# Side chains at the interface of a minibinder and a DUF4375 protein

The target, a bacterial DUF4375 domain-containing protein: MNFFLFLFLFQDNNSIDKIDVREMYQEATSNEKACVVLYELLKNDSTIDLFSSKSAFYGGALSLMANYSKNPLKKLMYTKQADQVLDQSVNMDPKNFDARTLRILFNSKVPSVFSNKSELKEDLYVFNQLNKSLSKTSIYNEWIISIINEVQTNPAP

The starting design, an 89-residue minibinder: EDFEDFFSDGDDDESLARIAIQILMEAIQKLKKKKDGIDPMAELYEYIEAIIEAVKENDDDDESDDELEELEALLDEAEAILKEFEKAQ

Folding the sequences together gives this model.
């Protein structure tokens, strides 16, 4: 197997898709219309199960849909779907930064009945290891790290 | 039939209530086994109340009476478990 060909294919697929979806997710956290656009885009993406980051952002979009919904039935449905998709994203690539960070946010923000404390502990451990190896962080990474630090210093009563 | 079920997503509240009942049953069973389950079970009780009100608000007809009966049974079960947790404190 040609090692350089492998690196080229890996970088090309992940870098392009991650940049677009990350910016859309960041906008979606404060813009419900942007959230619906992101949700529909990822829901209809036939490659969602091939990339851990895409699956993770689909779970993140589902989490935001739950948050924006006023109907508690829809909130519950979206919450359950987000939980399942985020678990799948971590299982696909346990060292994926997007998967671990988005599942941390999910388990930190959902009602405690739906929060998995064991997952949260594991995800924070892996997140801290991944964070140590970042030589330089993107604007998105700095943003999501600050959100995680905020939710961890301000736990639910 | 499958297409009609897909279009019946427009009559979502009854279908959503069935999905909610299953999710809530699983959540109750999960919390039943936990030592520190009082606070999350109390949150779940309040959430079941909100779901019951949402079902009542969207449908006064007989069609949702079975779902309401099941949801009220889940509410009663959550209350009973909370009482058992309080006895164990």
């Amino acid at each position: 197997m040609n090692f350089f060909l492998f690196l080229f294919l890996f970088q090309d697929n992940n870098s392009i898709d991650k940049i677009d979806v990350r910016e859309m997710y960041q906008e979606a956290t404060s813009n419900e219309k942007a959230c619906v656009v992101l949700y529909e885009l990822l829901k209809n993406d036939s490659t969602i199960d091939l990339f851990s980051s895409k699956s993770a952002f689909y779970g993140g979009a589902l989490s935001l849909m739950a948050n924006y919904s006023k109907n508690p039935l829809k909130k519950l449905m979206y919450t359950k779907q987000a939980d399942q998709v985020l678990d799948q994203s971590v299982n696909m690539d346990p060292k994926n930064f997007d998967a671990r960070t988005l599942r941390i946010l999910f388990n930190s923000k959902v009602p405690s009945v739906f929060s998995n404390k064991s997952e949260l502990k594991e995800d924070l451990y892996v997140f801290n290891q991944l964070n140590k190896s970042l030589s330089k962080t993107s604007i998105y990474n700095e943003w999501i790290i600050s959100i995680i630090n905020e939710v961890q210093t301000n736990p639910a009563p | 039939e499958d297409f009609e079920d897909f279009f019946s997503d427009g009559d979502d509240d009854e279908s959503l209530a069935r999905i909610a009942i299953q999710i809530l049953m699983e959540a109750i069973q999960k919390l039943k086994k936990k030592k520190d389950g009082i606070d999350p079970m109390a949150e779940l009780y309040e959430y079941i109340e909100a779901i019951i009100e949402a079902v009542k608000e969207n449908d006064d007809d007989d069609e949702s009476d079975d779902e309401l009966e099941e949801l009220e049974a889940l509410l009663d079960e959550a209350e009973a478990i909370l009482k058992e947790f309080e006895k164990a404190q």

The site centres on a helical stretch of the target, where Pro72, Leu73, Leu76 and Met77 offer nonpolar surface among Lys74, Lys75 and Lys80. A second patch runs from the target's Pro111 to Ser115. The binder faces both mainly with its first and second helices.

All structures and binding outcomes here are computed by a structure prediction model, not measured. Each design is made from the best so far, the incumbent, and compared with it.

## Leu16Val and Tyr47Asn

The binder's Leu16, in the first helix, rests on the target's Leu73, Lys74 and Met77, while Tyr47, in the second, lies against the target's Leu76. What happens with valine and asparagine in their places?

The design ranks far worse, and no reliable bound arrangement emerges. Both side chains shrink, so lost nonpolar contact is a plausible cause, though either change could be responsible.

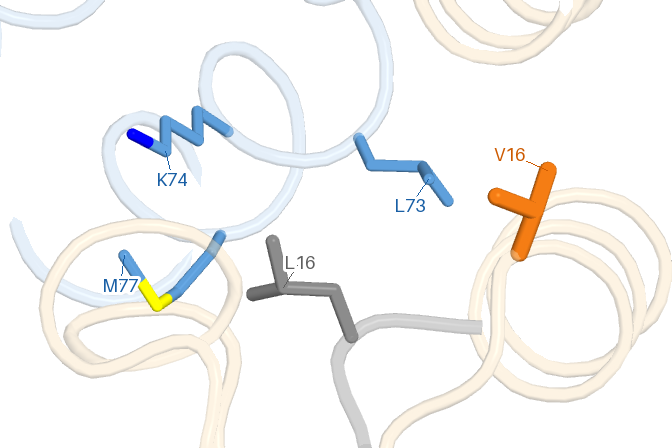
Leu16Val overlaid on the earlier pose beside the target's Leu73, Lys74 and Met77, with the old side chain gray, the new one orange and target residues blue. These views use one predicted model apiece and draw its polar contacts as dashes; the text goes by what most predictions agree on, which may be fewer bonds.

## Ile23Leu and Glu43Asp

Ile23, in the first helix, meets the target's Leu76 and Lys80. Glu43, in the second, hydrogen-bonds to the target's Ser112, including its backbone. How do their close relatives, leucine and aspartate, fare?

This is expected to be a far weaker binder, with no dependable placement on the target. Leucine moves a branch point and aspartate is a carbon shorter, so shape or reach may matter even when the chemistry is preserved.

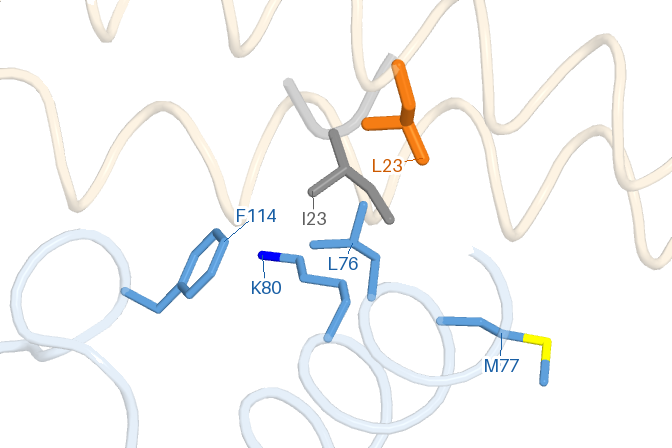
Ile23Leu with the target's Leu76, Met77, Lys80 and Phe114.

## Leu16Asp and Pro40Phe

Aspartate replaces Leu16 against the target's Leu73, Lys74 and Met77. Phenylalanine replaces Pro40, a second-helix residue that only grazes the target's Ser112 and Val113. What does this pair do?

It ranks worse. Phe40 settles against Ser112, but Asp16 just brushes Leu73 and Met77 and forms no salt bridge with Lys74. A short, charged group probably covers this nonpolar surface poorly.

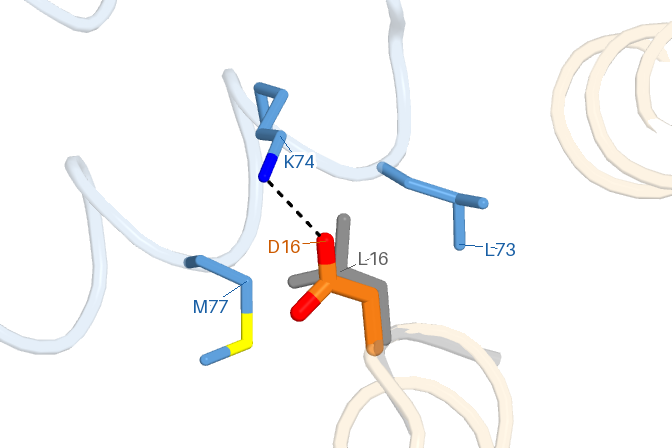
Leu16Asp with the target's Leu73, Lys74 and Met77.

## Ile23Phe and Leu24Asn

These first-helix neighbours both contact the target's Leu76, and Ile23 also reaches its Lys80. How does the interface respond to a ring at one position and an amide at the other?

The ranking falls steeply, and the model cannot place the binder with confidence. The ring may crowd Leu76, or the amide may leave it poorly covered.

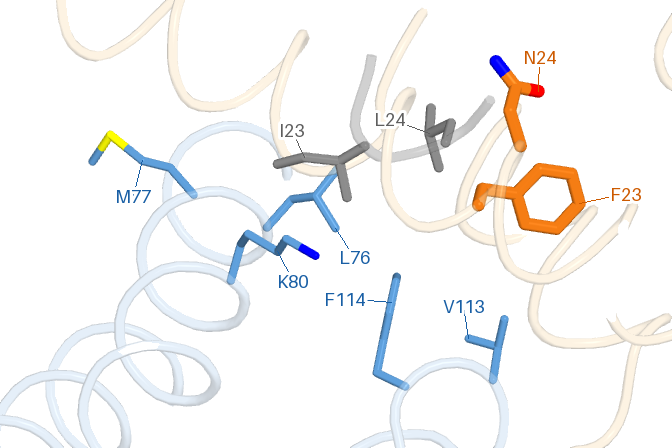
Ile23Phe and Leu24Asn overlaid on the earlier pose, near the target's Leu76, Met77 and Lys80.

## Tyr47Trp and Ala50Met

In the second helix, Tyr47 leans on the target's Leu76 and Ala50 scarcely reaches its Pro72. What follows when both grow larger?

The design ranks better and becomes the incumbent, so both changes carry forward. Trp47 contacts the target's Pro72, Lys75, Pro111 and Phe114, and Met50 sits against Pro72. Elsewhere, the binder's Phe3 picks up the target's Val85, while Glu43 now rests on the target's Val113 and hydrogen-bonds to its backbone. The broad indole seems to bridge the two patches, although methionine may share the credit.

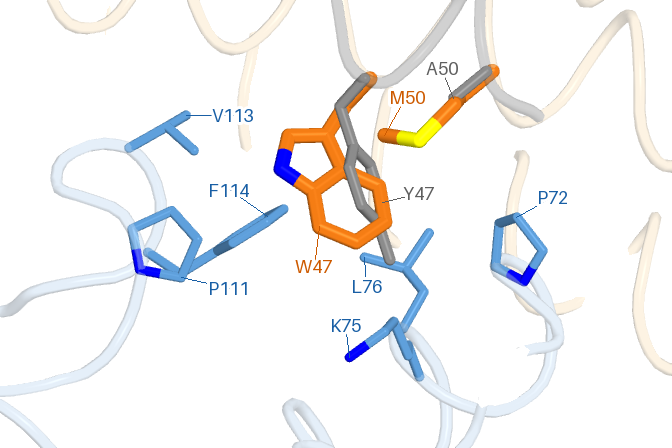
Tyr47Trp and Ala50Met among the target's Pro72, Lys75, Leu76, Pro111 and Phe114.

## Leu16Gln and Ala27Lys

Leu16 still covers the target's Leu73, Lys74 and Met77. Further along the first helix, Ala27 lightly touches the target's Val113 and Phe114. What do glutamine and lysine bring here?

A much weaker binder is expected, and its position is unresolved. Both changes put polar groups against largely nonpolar surface, where shedding water is likely to be costly.

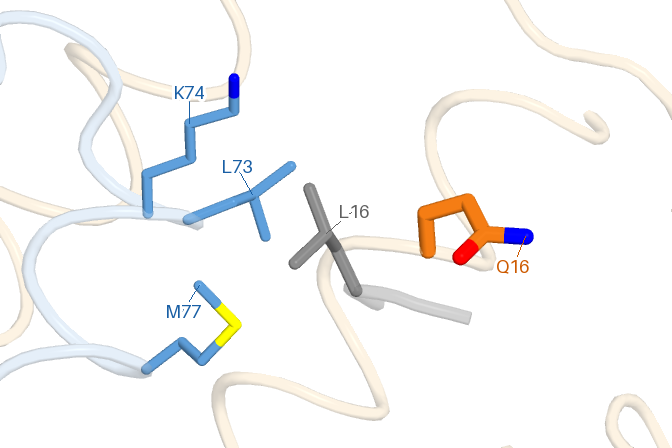
Leu16Gln overlaid on the earlier pose, facing the target's Leu73, Lys74 and Met77.

## Ser15Gly and Leu16Gln

Now the same glutamine substitution, opposite the target's Leu73, Lys74 and Met77, comes with glycine at Ser15, a first-helix residue with no lasting target contact. Does the partner change matter?

This design also ranks far worse and yields no trustworthy complex. Suspicion falls on the shared loss of Leu16, but glycine can loosen a helix without touching the target.

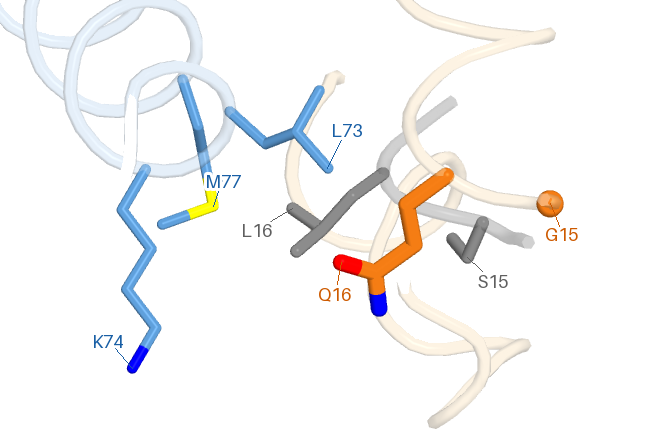
Leu16Gln and Ser15Gly, shown with the target's Leu73, Lys74 and Met77.

## Phe7Met and Glu43Lys

Phe7, in a loop near the binder's N-terminus, lies on the target's Gln81. Glu43 contacts the target's Pro111 and Val113 and hydrogen-bonds to its Ser112 and the Val113 backbone. What comes of exchanging the ring for a flexible chain and reversing the charge?

The result ranks far below the incumbent, with no convincing docked structure. Lysine cannot accept hydrogen bonds as a carboxylate does, which may explain this, though losing the ring could contribute.

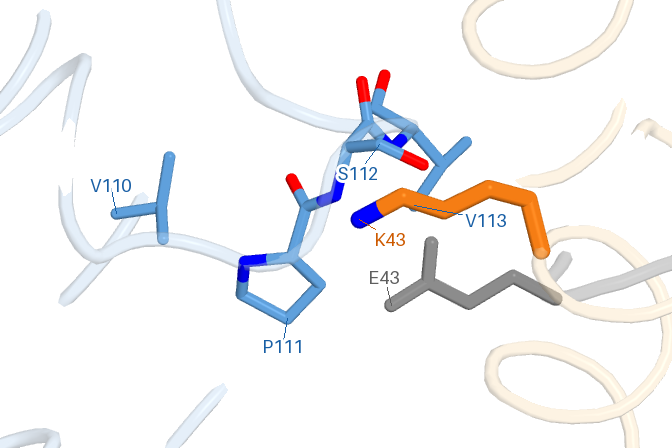
Glu43Lys overlaid on the earlier pose, alongside the target's Val110, Pro111, Ser112 and Val113.

## Phe3Leu and Ile23Glu

The binder's loop residue Phe3 touches the target's Gln84 and Val85, and Ile23 sits on its Leu76 and Lys80. How does a design with leucine and glutamate at these positions rank?

Far worse, and the binding geometry is left uncertain. Glutamate could in principle pair with Lys80, but it would also bring charge up against Leu76, probably a poor trade. The part played by Leu3 is unknown.

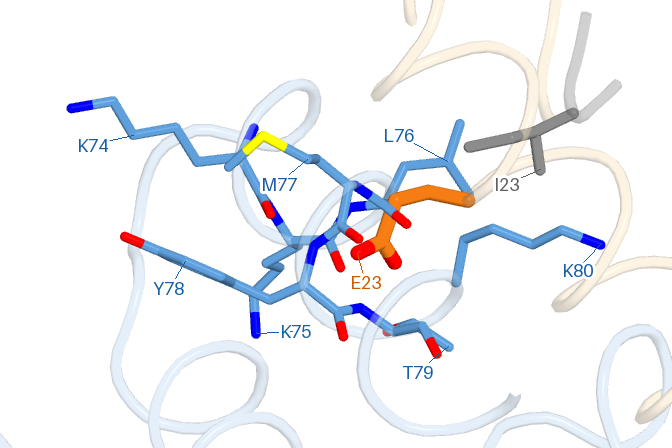
Ile23Glu overlaid on the earlier pose, beside the target's stretch from Lys74 to Lys80.

## Leu16Lys and Val55Ile

Leu16 and the second helix's Val55 both contact the target's Leu73, with Leu16 also on its Lys74 and Met77. What is the effect of lysine and isoleucine there?

Binding is expected to be much weaker, and no clear pose is found. Lys16 would bring positive charge near Lys74 and replace a branched nonpolar tip, which seems a likelier cause than one added carbon at position 55.

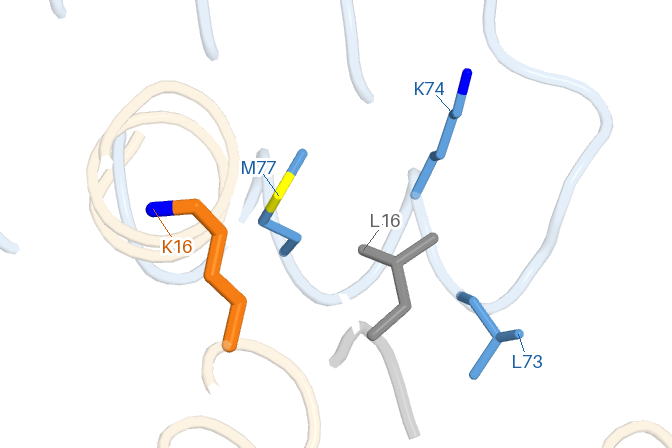
Leu16Lys overlaid on the earlier pose, opposite the target's Leu73, Lys74 and Met77.

## Ile23Trp and Leu44Met

Tryptophan takes over from Ile23 on the target's Leu76 and Lys80, and methionine from the second helix's Leu44 on the target's Val113. How do these nonpolar exchanges play out?

The design ranks far worse, without a credible bound position. An indole may fit awkwardly where isoleucine sits, or methionine may cover Val113 less well. There are no new contacts to decide between them.

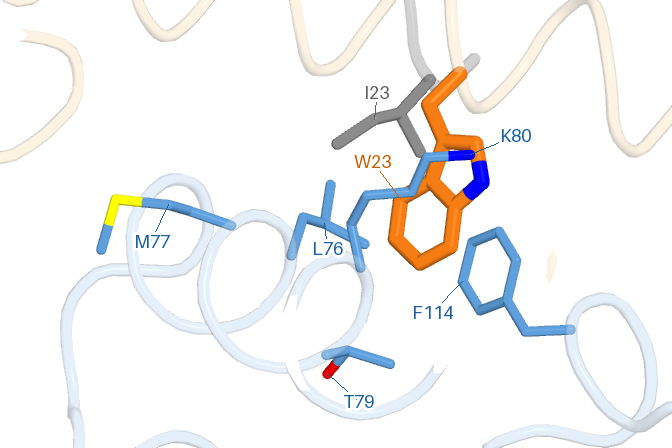
Ile23Trp near the target's Leu76, Met77, Thr79, Lys80 and Phe114.

## Leu16Gln and Pro40Lys

Glutamine again replaces Leu16 on the target's Leu73, Lys74 and Met77, while lysine replaces Pro40, which in the incumbent rests on the target's Val113. Where does this combination land?

It lands far down the ranking, with the complex poorly defined. Gln16 has now accompanied a large drop with three different partners, making it the probable cause.

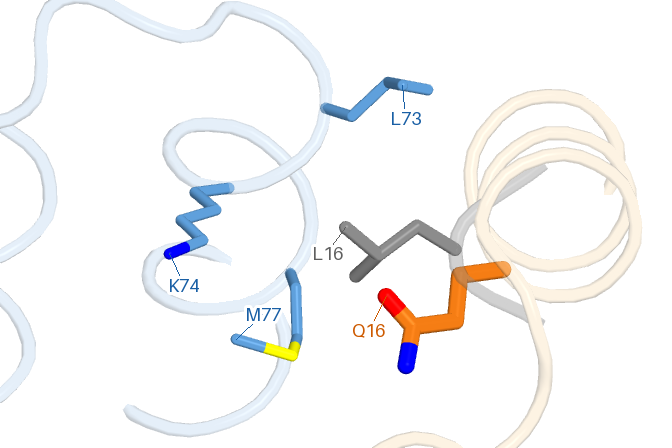
Leu16Gln overlaid on the earlier pose, next to the target's Leu73, Lys74 and Met77.

## Lys30Glu and Glu43Leu

Lys30, in the first helix, skims the target's Ser115. Glu43 lies on the target's Pro111 and Val113 and hydrogen-bonds to its Ser112 and Val113. What if the first becomes acidic and the second nonpolar?

The expectation is a far weaker binder, which the model cannot dock reliably. Leucine's side chain makes no hydrogen bonds. Together with the aspartate and lysine designs, this suggests that position 43 needs both glutamate's reach and its acceptor oxygens.

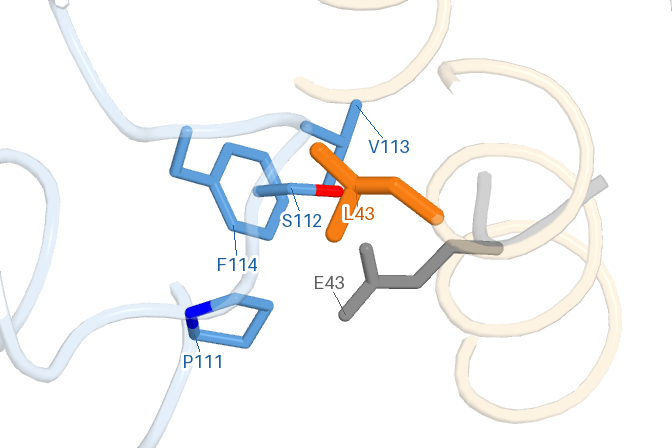
Glu43Leu overlaid on the earlier pose, by the target's Pro111, Ser112, Val113 and Phe114.

## Ile23Tyr and Val55Leu

Ile23 contacts the target's Leu76 and Lys80, and Val55 its Leu73. What do the larger tyrosine and leucine make of those spots?

The design ranks worse. Tyr23 meets the target's Thr79, Lys80 and Phe114 and hydrogen-bonds to its Asp83, but leaves Leu76, while Leu55 hardly reaches Leu73. The binder's Ala20, Gln22 and Leu24 gain contacts with Leu76, Lys80 and Phe114, respectively. However, its Phe3 loses the target's Gln84 and Val85, and Glu43 loses its bond to the Val113 backbone. The interface appears to shift, giving up more than it gains.

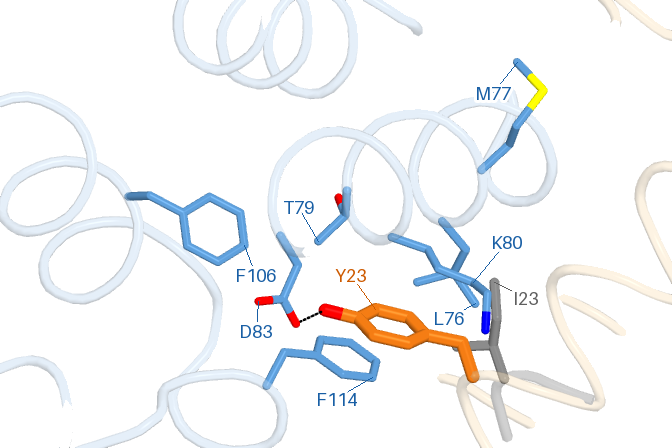
Ile23Tyr among the target's Leu76, Thr79, Lys80, Asp83 and Phe114.

## Pro40Lys and Ala54His

Both positions are in the second helix, with Pro40 on the target's Val113 and Ala54 on its Pro72 and Leu73. What happens with lysine and histidine?

This design is expected to be a stronger binder, and it becomes the incumbent with both changes kept. Lys40 lies along the target's Ser112 and Val113. His54 retains Pro72 and Leu73 and adds a hydrogen bond to the target's Asn71. There are apparent costs: the binder's Lys30 nears the target's like-charged Lys80, Phe3 leaves Val85, and Glu43 loses a bond to Ser112 while keeping its backbone bonds.

The new histidine bond may help, as may removing proline from a helix, but their effects cannot be separated. Lys40 is evidently tolerated here, which further implicates Gln16 in their earlier pairing.

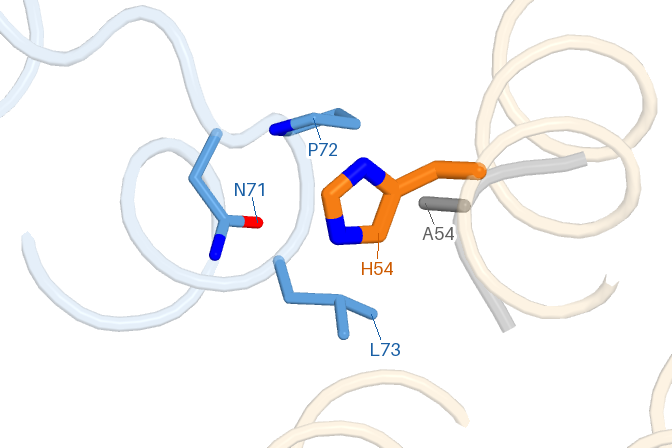
Ala54His with the target's Asn71, Pro72 and Leu73.

## The resulting design and its site

The best design overall carries Pro40Lys, Tyr47Trp, Ala50Met and Ala54His. It ranks far better than the start, and its interface is predicted with confidence.

Its sequence: EDFEDFFSDGDDDESLARIAIQILMEAIQKLKKKKDGIDKMAELYEWIEMIIEHVKENDDDDESDDELEELEALLDEAEAILKEFEKAQ

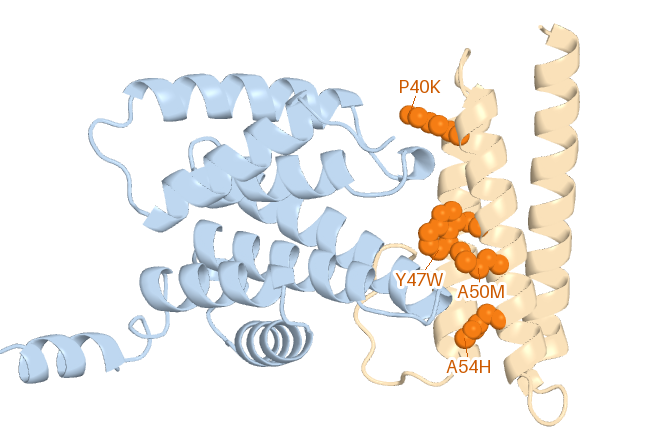
The final complex, with the target pale blue, the binder pale orange and side chains that differ from the start as orange spheres.

What does this target want from a binder? The predictions favor a close-fitting nonpolar core, with the binder's Leu16 on the target's Leu73, Lys74 and Met77, and Ile23 on its Leu76 and Lys80. The binder's Ile19, Leu24 and Ile51 fill out that core, Leu31 and Leu44 cover the target's Val113, and Phe6 and Phe7 lie around the target's Gln81.

Along the second helix, they favor a broad aromatic at 47 spanning both patches, methionine at 50 against the target's Pro72, and histidine at 54 bonding to its Asn71, with room for lysine at 40. The binder's Glu43 supplies hydrogen bonds to the backbone of the target's Ser112 and Val113, and Glu26 forms a salt bridge with the target's Lys80.

The predictions disfavor smaller or polar residues at 16, rings, charge or even leucine at 23, and a shorter, positive or nonpolar side chain at 43. Because the changes come in pairs, these recurring patterns deserve more weight than the verdict on any single substitution.